# An antibody Fv against an HNH domain-containing protein

The target, an HNH domain-containing protein: MHKCSRCGEEDPCKFYGHKKTICGKCHNEYTMNLGRQKRQYAVDKLGGKCINCGFDKWIVSLDIHHLDPKIKDSKFAQMRGWSLQRIDNEIKNCVLLCRNCHAAVHAGLLELP

The starting antibody Fv, each chain numbered sequentially: VH: EVKLDETGGGLVQPGRPMKLSCVASGFDVDEYIVNWVRQSPEKGLEWVAQIEGASDDPETYYSDSVKGRFTISRDDSKSSVYLQMNNLRVEDMGIYYCTGEEYYEDYWGQGTSVTVSS VL: DVVMTQTPLSLPVSLGDQASISCRSSQSFSEKYPEFGPRWYLQKPGQSPKVLIYKTSERASGVPDRFSGSGSGTDFTLKISRVEAEDLGVYFCSQELVSPPTFGGGTKLEIK

Computed backbone of the complex, before any changes:
């Protein structure tokens, strides 16, 4: 019998696959929130601010920049599905840059310190 | 209903191998993180190994005490996760649980006992 | 590794008593990632551990409201407002924020 433990939804059509204890809406909210927390975790582990200019006001404006793109995990865009251990290993090759500094680095206008 | 069922334990001599199996039902082993955790009177609950829920080339992780000797793997077509244990030592003795996480629930199997004795 | 230190190791009670179990972490937990806050488990005799509390204070499905979790930083507490016979067993706290995942040494809740 389907019943969402978060919101009480019971319509089987509102559940993904064989899931019976969390509906699609609550599942999506959980995964989005988890993704935000994993990103906050990664940003904090990398020092919480742009290494070039020190910007730290909004996490949304900080990019995780890979120092060696050859060892970048090809699934990095899907990091919200990763374990914290996988994130820890990947960010060893990363620094934080604000969006302005990140764009400048990619354009060849800024060399990292 | 989620069920995890461990098998493969028993008595083994030091230095010999053993393979544990964990069969999952109601739970997709390729969507969720699966761990092996062992329990002994001396060390309590101790994480052993983890396999991620990526559908291809999943990352695996090991405690330092088993690294190089144990291998976690899975067979999605059988809904199963395995722990290959090579060169077993007396300190590897205990009850081995496979565990899975789905949202606000952790699922643990009933455990399978591993005894390492000559 | 993050050490999770539980006290007491043994907690004798009478049925109906309040019970309080402490777990102290060797590293601080940030409230920025509450989904990775400590968990609490009960292992009844002859059974595997079962989760009671996620993320410091969220009860798992089917867990009675006499169980409550609280805490922040390094100090976390599990409370049982009125102990029933089905609550007896060994309680564990755990963390998975910092790899590897680690568990407390356990607290045995038992009848006086």
């Amino acid at each position: 019998m389907h019943k969402c433990s978060r919101c009480g939804e019971e319509d089987p059509c509102k559940f993904y696959g064989h899931k019976k204890t969390i509906c699609g809406k609550c599942h999506n909210e959980y995964t989005m929130n988890l993704g935000r927390q994993k990103r906050q975790y990664a940003v904090d582990k990398l020092g919480g601010k742009c290494i070039n200019c020190g910007f730290d006001k909004w996490i949304v404006s900080l990019d995780i920049h890979h120092l060696d793109p050859k060892i970048k995990d090809s699934k990095f865009a899907q990091m919200r599905g990763w374990s914290l251990q996988r994130i820890d290993n990947e960010i060893k090759n990363c620094v934080l840059l604000c969006r302005n500094c990140h764009a400048a680095v990619h354009a060849g206008l800024l060399e990292l310190p | 209903e989620v069920k995890l069922d461990e098998t493969g334990g028993g008595l083994v001599q030091p230095g010999r191998p053993m393979k544990l199996s964990c069969v999952a039902s109601g739970f997709d082993v390729d969507e969720y993180i699966v761990n092996w955790v062992r329990q002994s009177p001396e060390k309590g609950l101790e994480w052993v190994a983890q396999i991620e829920g990526a559908s291809d080339d999943p990352e695996t992780y090991y405690s330092d005490s088993v690294k190089g000797r144990f291998t976690i793997s899975r067979d999605d077509s059988k809904s199963s996760v395995y722990l290959q244990m090579n060169n077993l030592r007396v300190e590897d003795m205990g009850i081995y649980y496979c565990t899975g996480e789905e949202y606000y629930e952790d699922y643990w199997g009933q455990g399978t006992s591993v005894t390492v004795s000559s | 590794d993050v050490v999770m230190t539980q006290t007491p190791l043994s907690l004798p009670v009478s049925l109906g008593d309040q019970a309080s179990i402490s777990c102290r972490s060797s590293q601080s937990f940030s409230e920025k990632y509450p989904e990775f806050g400590p968990r609490w488990y009960l292992q009844k005799p002859g059974q595997s551990p079962k989760v009671l509390i996620y993320k410091t204070s969220e009860r798992a499905s089917g867990v009675p409201d006499r169980f409550s979790g609280s805490g922040s930083g390094t100090d976390f507490t599990l409370k049982i407002s009125r102990v029933e016979a089905e609550d007896l067993g060994v309680y564990f706290c755990s963390q998975e924020l910092v790899s590897p995942p680690t568990f407390g040494g356990g607290t045995k809740l038992e009848i006086k």

The site combined a helical stretch of the target, from His27 and Tyr30 through Gln37 to Asp44, with a patch around Ser83, Gln85 and Arg86 and loops carrying Arg6, Lys19 and Ile22. Light-chain CDR-L1 lay along the helical stretch, heavy-chain CDR-H2 met the Ser83 patch, and CDR-H3 placed two tyrosines against target Tyr30. All structures and binding effects here were computed, and none was measured. Each trial was compared with the parent sequence, meaning the best design up to that point.

## The light-chain loops and the target helices

The first trial, light-chain S99N, ranked worse than the starting design. Ser99, in CDR-L3, had rested against target Gln85 and hydrogen-bonded to it. Asparagine can also form hydrogen bonds, but its amide needs more room and a different geometry, which may not have suited this spot. The variant could not be placed reliably on the target, so that remained an inference.

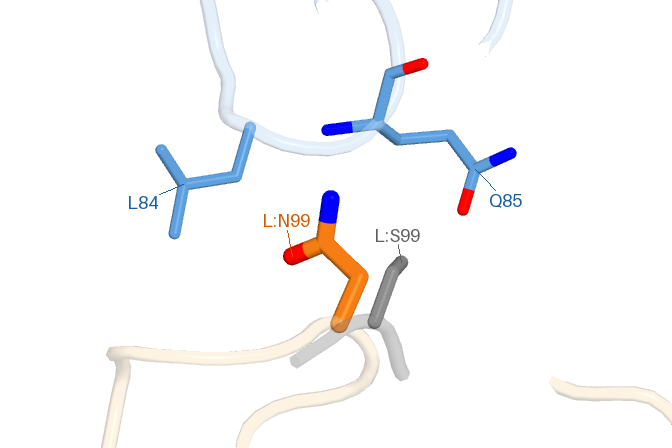
Light-chain S99N near target Leu84 and Gln85, with the old side chain in gray, the new one in orange and target residues in blue. In every panel, a dashed line is a polar contact in that particular model; the discussion ignores those that don't recur across predictions.

Heavy-chain I33F together with light-chain Y33Q had a negative predicted effect. Heavy-chain Ile33 had touched target Ser83, while light-chain Tyr33 had spread across target Gln37, Gln40, Tyr41 and Asp44, with a hydrogen bond to the aspartate. No trustworthy model of the complex emerged. Either added bulk in the heavy chain or the loss of a broad aromatic face in the light chain could have been responsible.

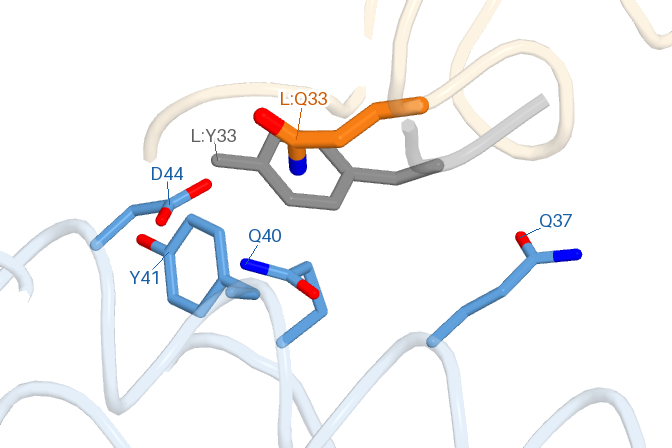
Light-chain Y33Q, with the variant laid onto the earlier pose, beside target Gln37, Gln40, Tyr41 and Asp44.

With light-chain P34S, the predicted effect was positive. Proline had simply leaned on target Gln37, whereas serine hydrogen-bonded to it through both backbone and side chain, plausibly a good match for an amide in this pose. Contacts also changed farther away: heavy-chain Gln50 gained a hydrogen bond to target Ser83, and heavy-chain Glu31 lost its salt bridge to target Lys19. This variant became the parent sequence.

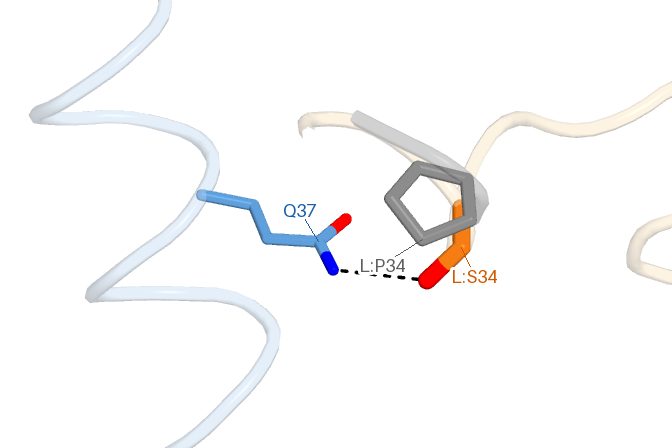
Light-chain P34S beside target Gln37.

The next trial paired light-chain Y33S with light-chain E96I and ranked worse. Serine kept none of the tyrosine's steady contacts with target Gln40, Tyr41 and Asp44, and the binder shifted on the target. Light-chain position 96 only grazed target Leu84 with either side chain. The missing ring was the more obvious explanation, although the two mutations were not separated.

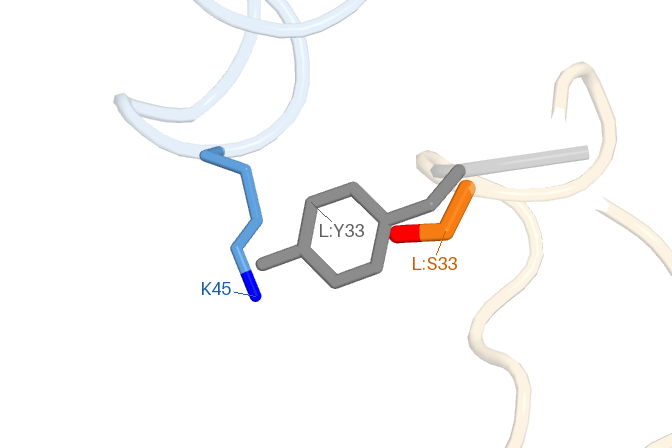
Light-chain Y33S, with the old binder laid onto the new pose, shown with target Lys45.

Light-chain S34G and F36Y, made together, ranked far worse. Ser34 had been bonded to target Gln37, and Phe36 had nestled against target Leu34, Lys38 and Leu84, a largely nonpolar surface. Glycine might have loosened the loop, and a tyrosine hydroxyl might have been hard to accommodate between the leucines. Without a dependable pose, neither idea could be checked.

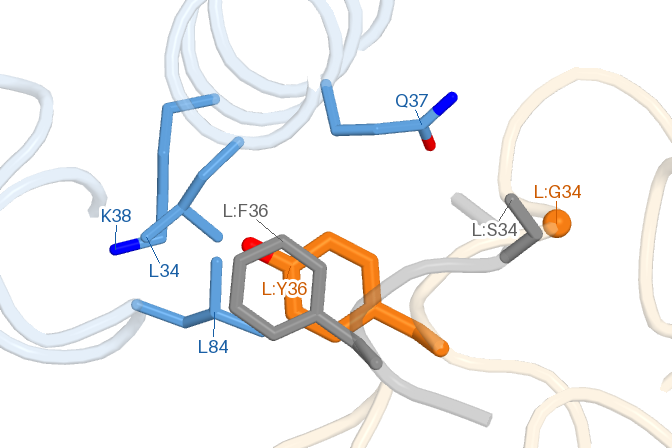
Light-chain F36Y and S34G with target Leu34, Gln37, Lys38 and Leu84.

## The heavy-chain loops and the polar rim

A negative predicted effect followed heavy-chain Y103D. This CDR-H3 tyrosine had covered target Lys19, Ile22, His27 and Tyr30. Aspartate kept the hydrogen bond to His27, still touched Tyr30 and added a backbone hydrogen bond to it, but no longer reached Lys19 or Ile22. A small charged group was probably a poor substitute for a ring on this partly aromatic surface.

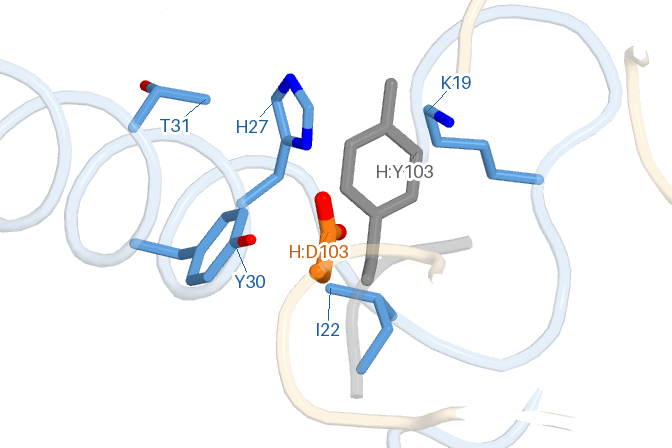
Heavy-chain Y103D among target Lys19, Ile22, His27, Tyr30 and Thr31.

The combination of heavy-chain E52R and light-chain E35N ranked better. In CDR-H2, Glu52 had formed hydrogen bonds to target Ser83 and a salt bridge to target Arg86. Arginine gave these up, lay against Ser83 and came close to the like charge of target Lys38, hardly an obvious gain. Light-chain Asn35 lost the glutamate's packing on target Tyr30 and Leu34, but kept its hydrogen bonds to target Asn33 and Gln37 and added a side-chain bond to Gln37.

The pose also moved, bringing heavy-chain Asp28 against the target loop from Lys19 to Thr21. This trial alone could not apportion the credit, and both mutations entered the parent sequence.

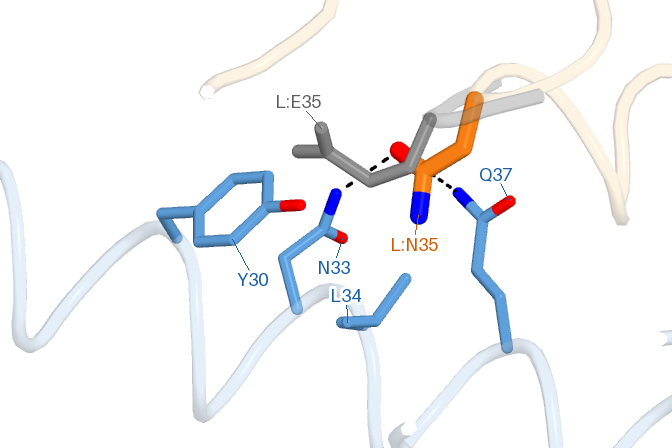
Light-chain E35N with target Tyr30, Asn33, Leu34 and Gln37.

## The edges of the light-chain footprint

Light-chain K32R left the ranking essentially unchanged. Like lysine, arginine lay along target Gln40 and formed a salt bridge with target Asp44, suggesting that either long, positive side chain could serve. The parent sequence kept lysine.

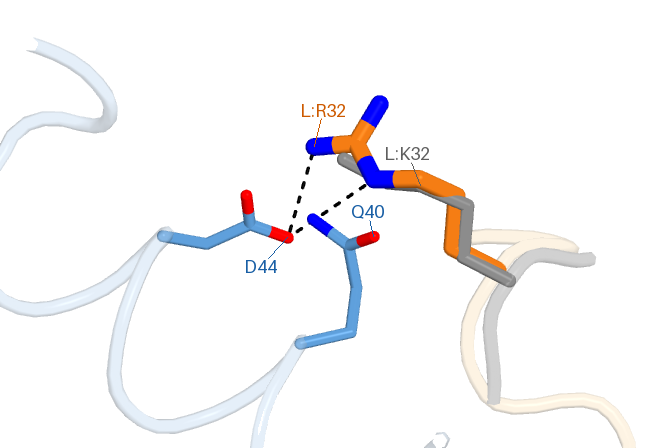
Light-chain K32R beside target Gln40 and Asp44.

In CDR-L2, the light-chain mutation K55Y ranked worse. Lysine had only brushed target Asn33, and tyrosine found no lasting partner. Heavy-chain Asp28 meanwhile lost its hold on the target's Lys19 loop, though new polar contacts appeared elsewhere. The local contacts did not explain the result.

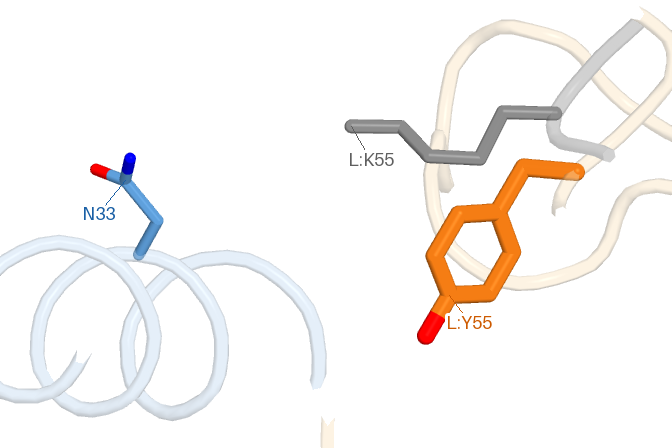
Light-chain K55Y near target Asn33.

For heavy-chain D57E with light-chain S99R, the predicted effect was negative. Heavy-chain Glu57 preserved the aspartate's salt bridge to target Lys75. Light-chain Ser99 by now scarcely reached target Gln85, and arginine restored both packing and a hydrogen bond there. The added contacts did not bring a better design, and they offered no clear reason for the decline.

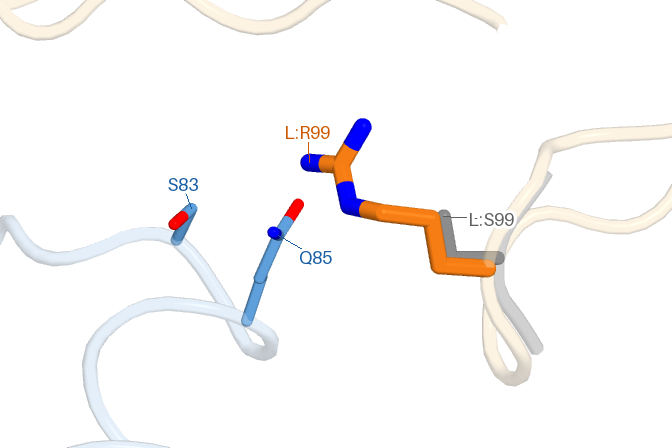
Light-chain S99R with target Ser83 and Gln85.

## Across the heavy-chain face and CDR-L1

Heavy-chain Y103R, combined with light-chain S99R, ranked far worse. Heavy-chain Tyr103 had packed against target Ile22, His27 and Tyr30, with a hydrogen bond to His27 and a backbone bond to Arg6, while light-chain Ser99 contributed little contact. The variant had no convincing placement. Since the preceding trial had accommodated light-chain Arg99, suspicion fell on exchanging the ring for a positive charge near target Arg6 and Lys19.

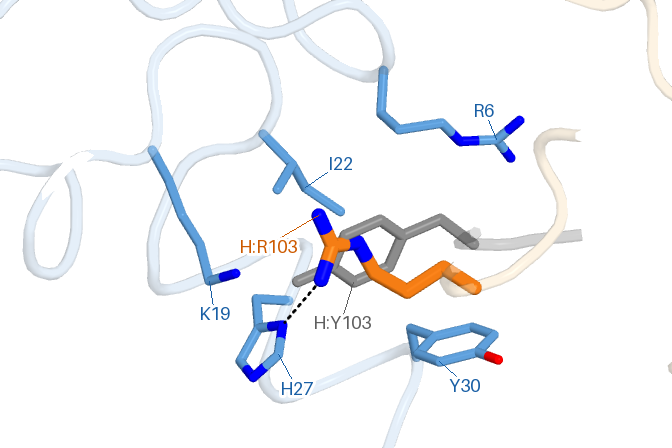
Heavy-chain Y103R with target Arg6, Lys19, Ile22, His27 and Tyr30.

The predicted effect of heavy-chain D30A with light-chain S34P was positive. Heavy-chain position 30 made no steady target contact before or after, and the returning light-chain proline traded serine's hydrogen bonds to target Gln37 for simple packing. In CDR-H1, Asp28 let go of the target loop, while heavy-chain Glu31 regained its salt bridge to target Lys19 and heavy-chain Tyr32 bonded to target Thr21.

Serine's earlier advantage may have depended on the earlier pose, or the alanine may have outweighed its loss. Both mutations were carried into the parent sequence.

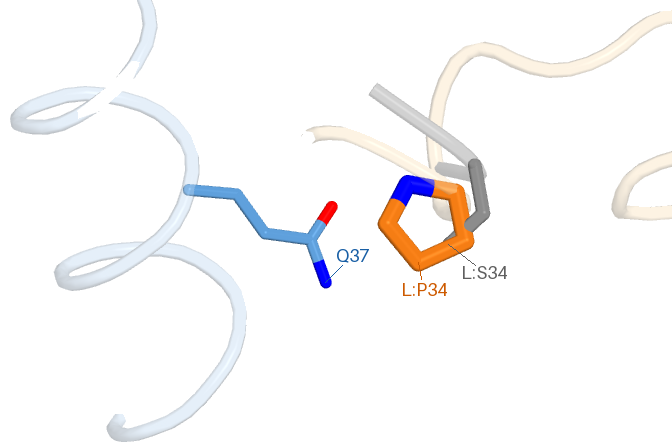
Light-chain S34P beside target Gln37.

Heavy-chain R52E and Y103D together ranked worse. Glu52 recovered its bonds to target Ser83 and Arg86. Asp103 kept contact with target Ile22, His27 and Tyr30, hydrogen-bonded to the last two and formed a salt bridge with target Lys19. However, heavy-chain Glu31 and Glu59 lost their own salt bridges to target Lys19 and Arg86, so the new charges may merely have displaced existing partners.

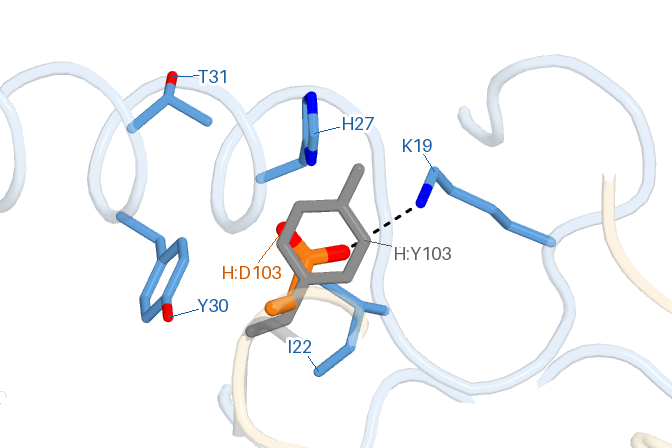
Heavy-chain Y103D with target Lys19, Ile22, His27, Tyr30 and Thr31.

On its own, heavy-chain R52E had a negative predicted effect. Glutamate removed the like-charge approach to target Lys38 and bonded to target Ser83 and Arg86. Yet heavy-chain Glu59 again lost Arg86, and heavy-chain Tyr61 and Tyr32 lost hydrogen bonds to target Ser83 and Thr21, respectively. This isolated a preference for arginine in this background, perhaps because it left those neighboring interactions intact.

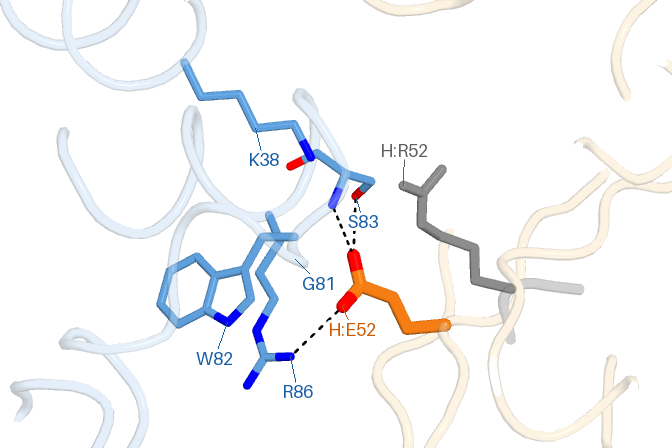
Heavy-chain R52E with target Lys38, Gly81, Trp82, Ser83 and Arg86.

Heavy-chain E105I with light-chain N35S ranked worse than the parent sequence. Heavy-chain Glu105 had touched target Ser5 and hydrogen-bonded to target Thr21, whereas isoleucine held neither. Light-chain Ser35 preserved the hydrogen bonds to target Gln37 but lacked asparagine's packing on that residue and on target Leu34. Heavy-chain Tyr104 also slipped off target Arg6 and Ile22. Either mutation could have contributed.

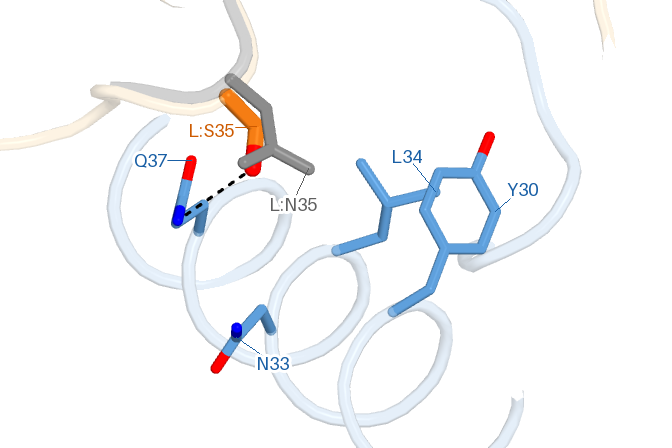
Light-chain N35S with target Tyr30, Asn33, Leu34 and Gln37.

## What the target wants from a binder

The best design came from the twelfth trial and ranked far better than the start, with moderate confidence in its predicted interface. It carried heavy-chain D30A and E52R and light-chain E35N, with light-chain position 34 back at proline.

Its sequence was: VH: EVKLDETGGGLVQPGRPMKLSCVASGFDVAEYIVNWVRQSPEKGLEWVAQIRGASDDPETYYSDSVKGRFTISRDDSKSSVYLQMNNLRVEDMGIYYCTGEEYYEDYWGQGTSVTVSS VL: DVVMTQTPLSLPVSLGDQASISCRSSQSFSEKYPNFGPRWYLQKPGQSPKVLIYKTSERASGVPDRFSGSGSGTDFTLKISRVEAEDLGVYFCSQELVSPPTFGGGTKLEIK

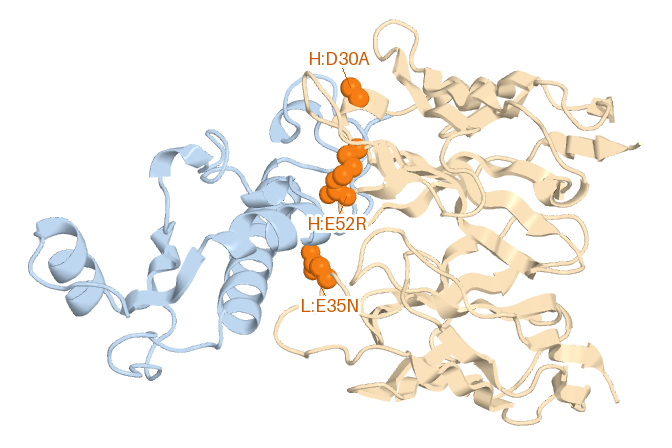
The final complex, with the target in pale blue, the binder in pale orange and side chains that differ from the start as orange spheres.

The predictions favored aromatic side chains at the main packing sites: heavy-chain Tyr103 and Tyr104 over target Ile22 and Tyr30, light-chain Tyr33 against target Gln40, Tyr41 and Asp44, and light-chain Phe36 between target Leu34 and Leu84. Only heavy-chain position 103 was tested alone, so the others rested on contacts or paired mutations.

Around these rings, the favored designs offered lysine or arginine at light-chain 32 for target Asp44, and asparagine at light-chain 35 for target Gln37. Acidic heavy-chain Glu31 and Glu59 met target Lys19 and Arg86, heavy-chain Glu105 reached target Thr21, and heavy-chain position 52 did better with arginine than glutamate.

The predictions argued against a charge at heavy-chain 103, shrinking light-chain Tyr33, enlarging light-chain Ser99 or placing tyrosine at light-chain 55. They also cautioned against judging a mutation by its new salt bridge alone, since a neighbor could lose the same partner.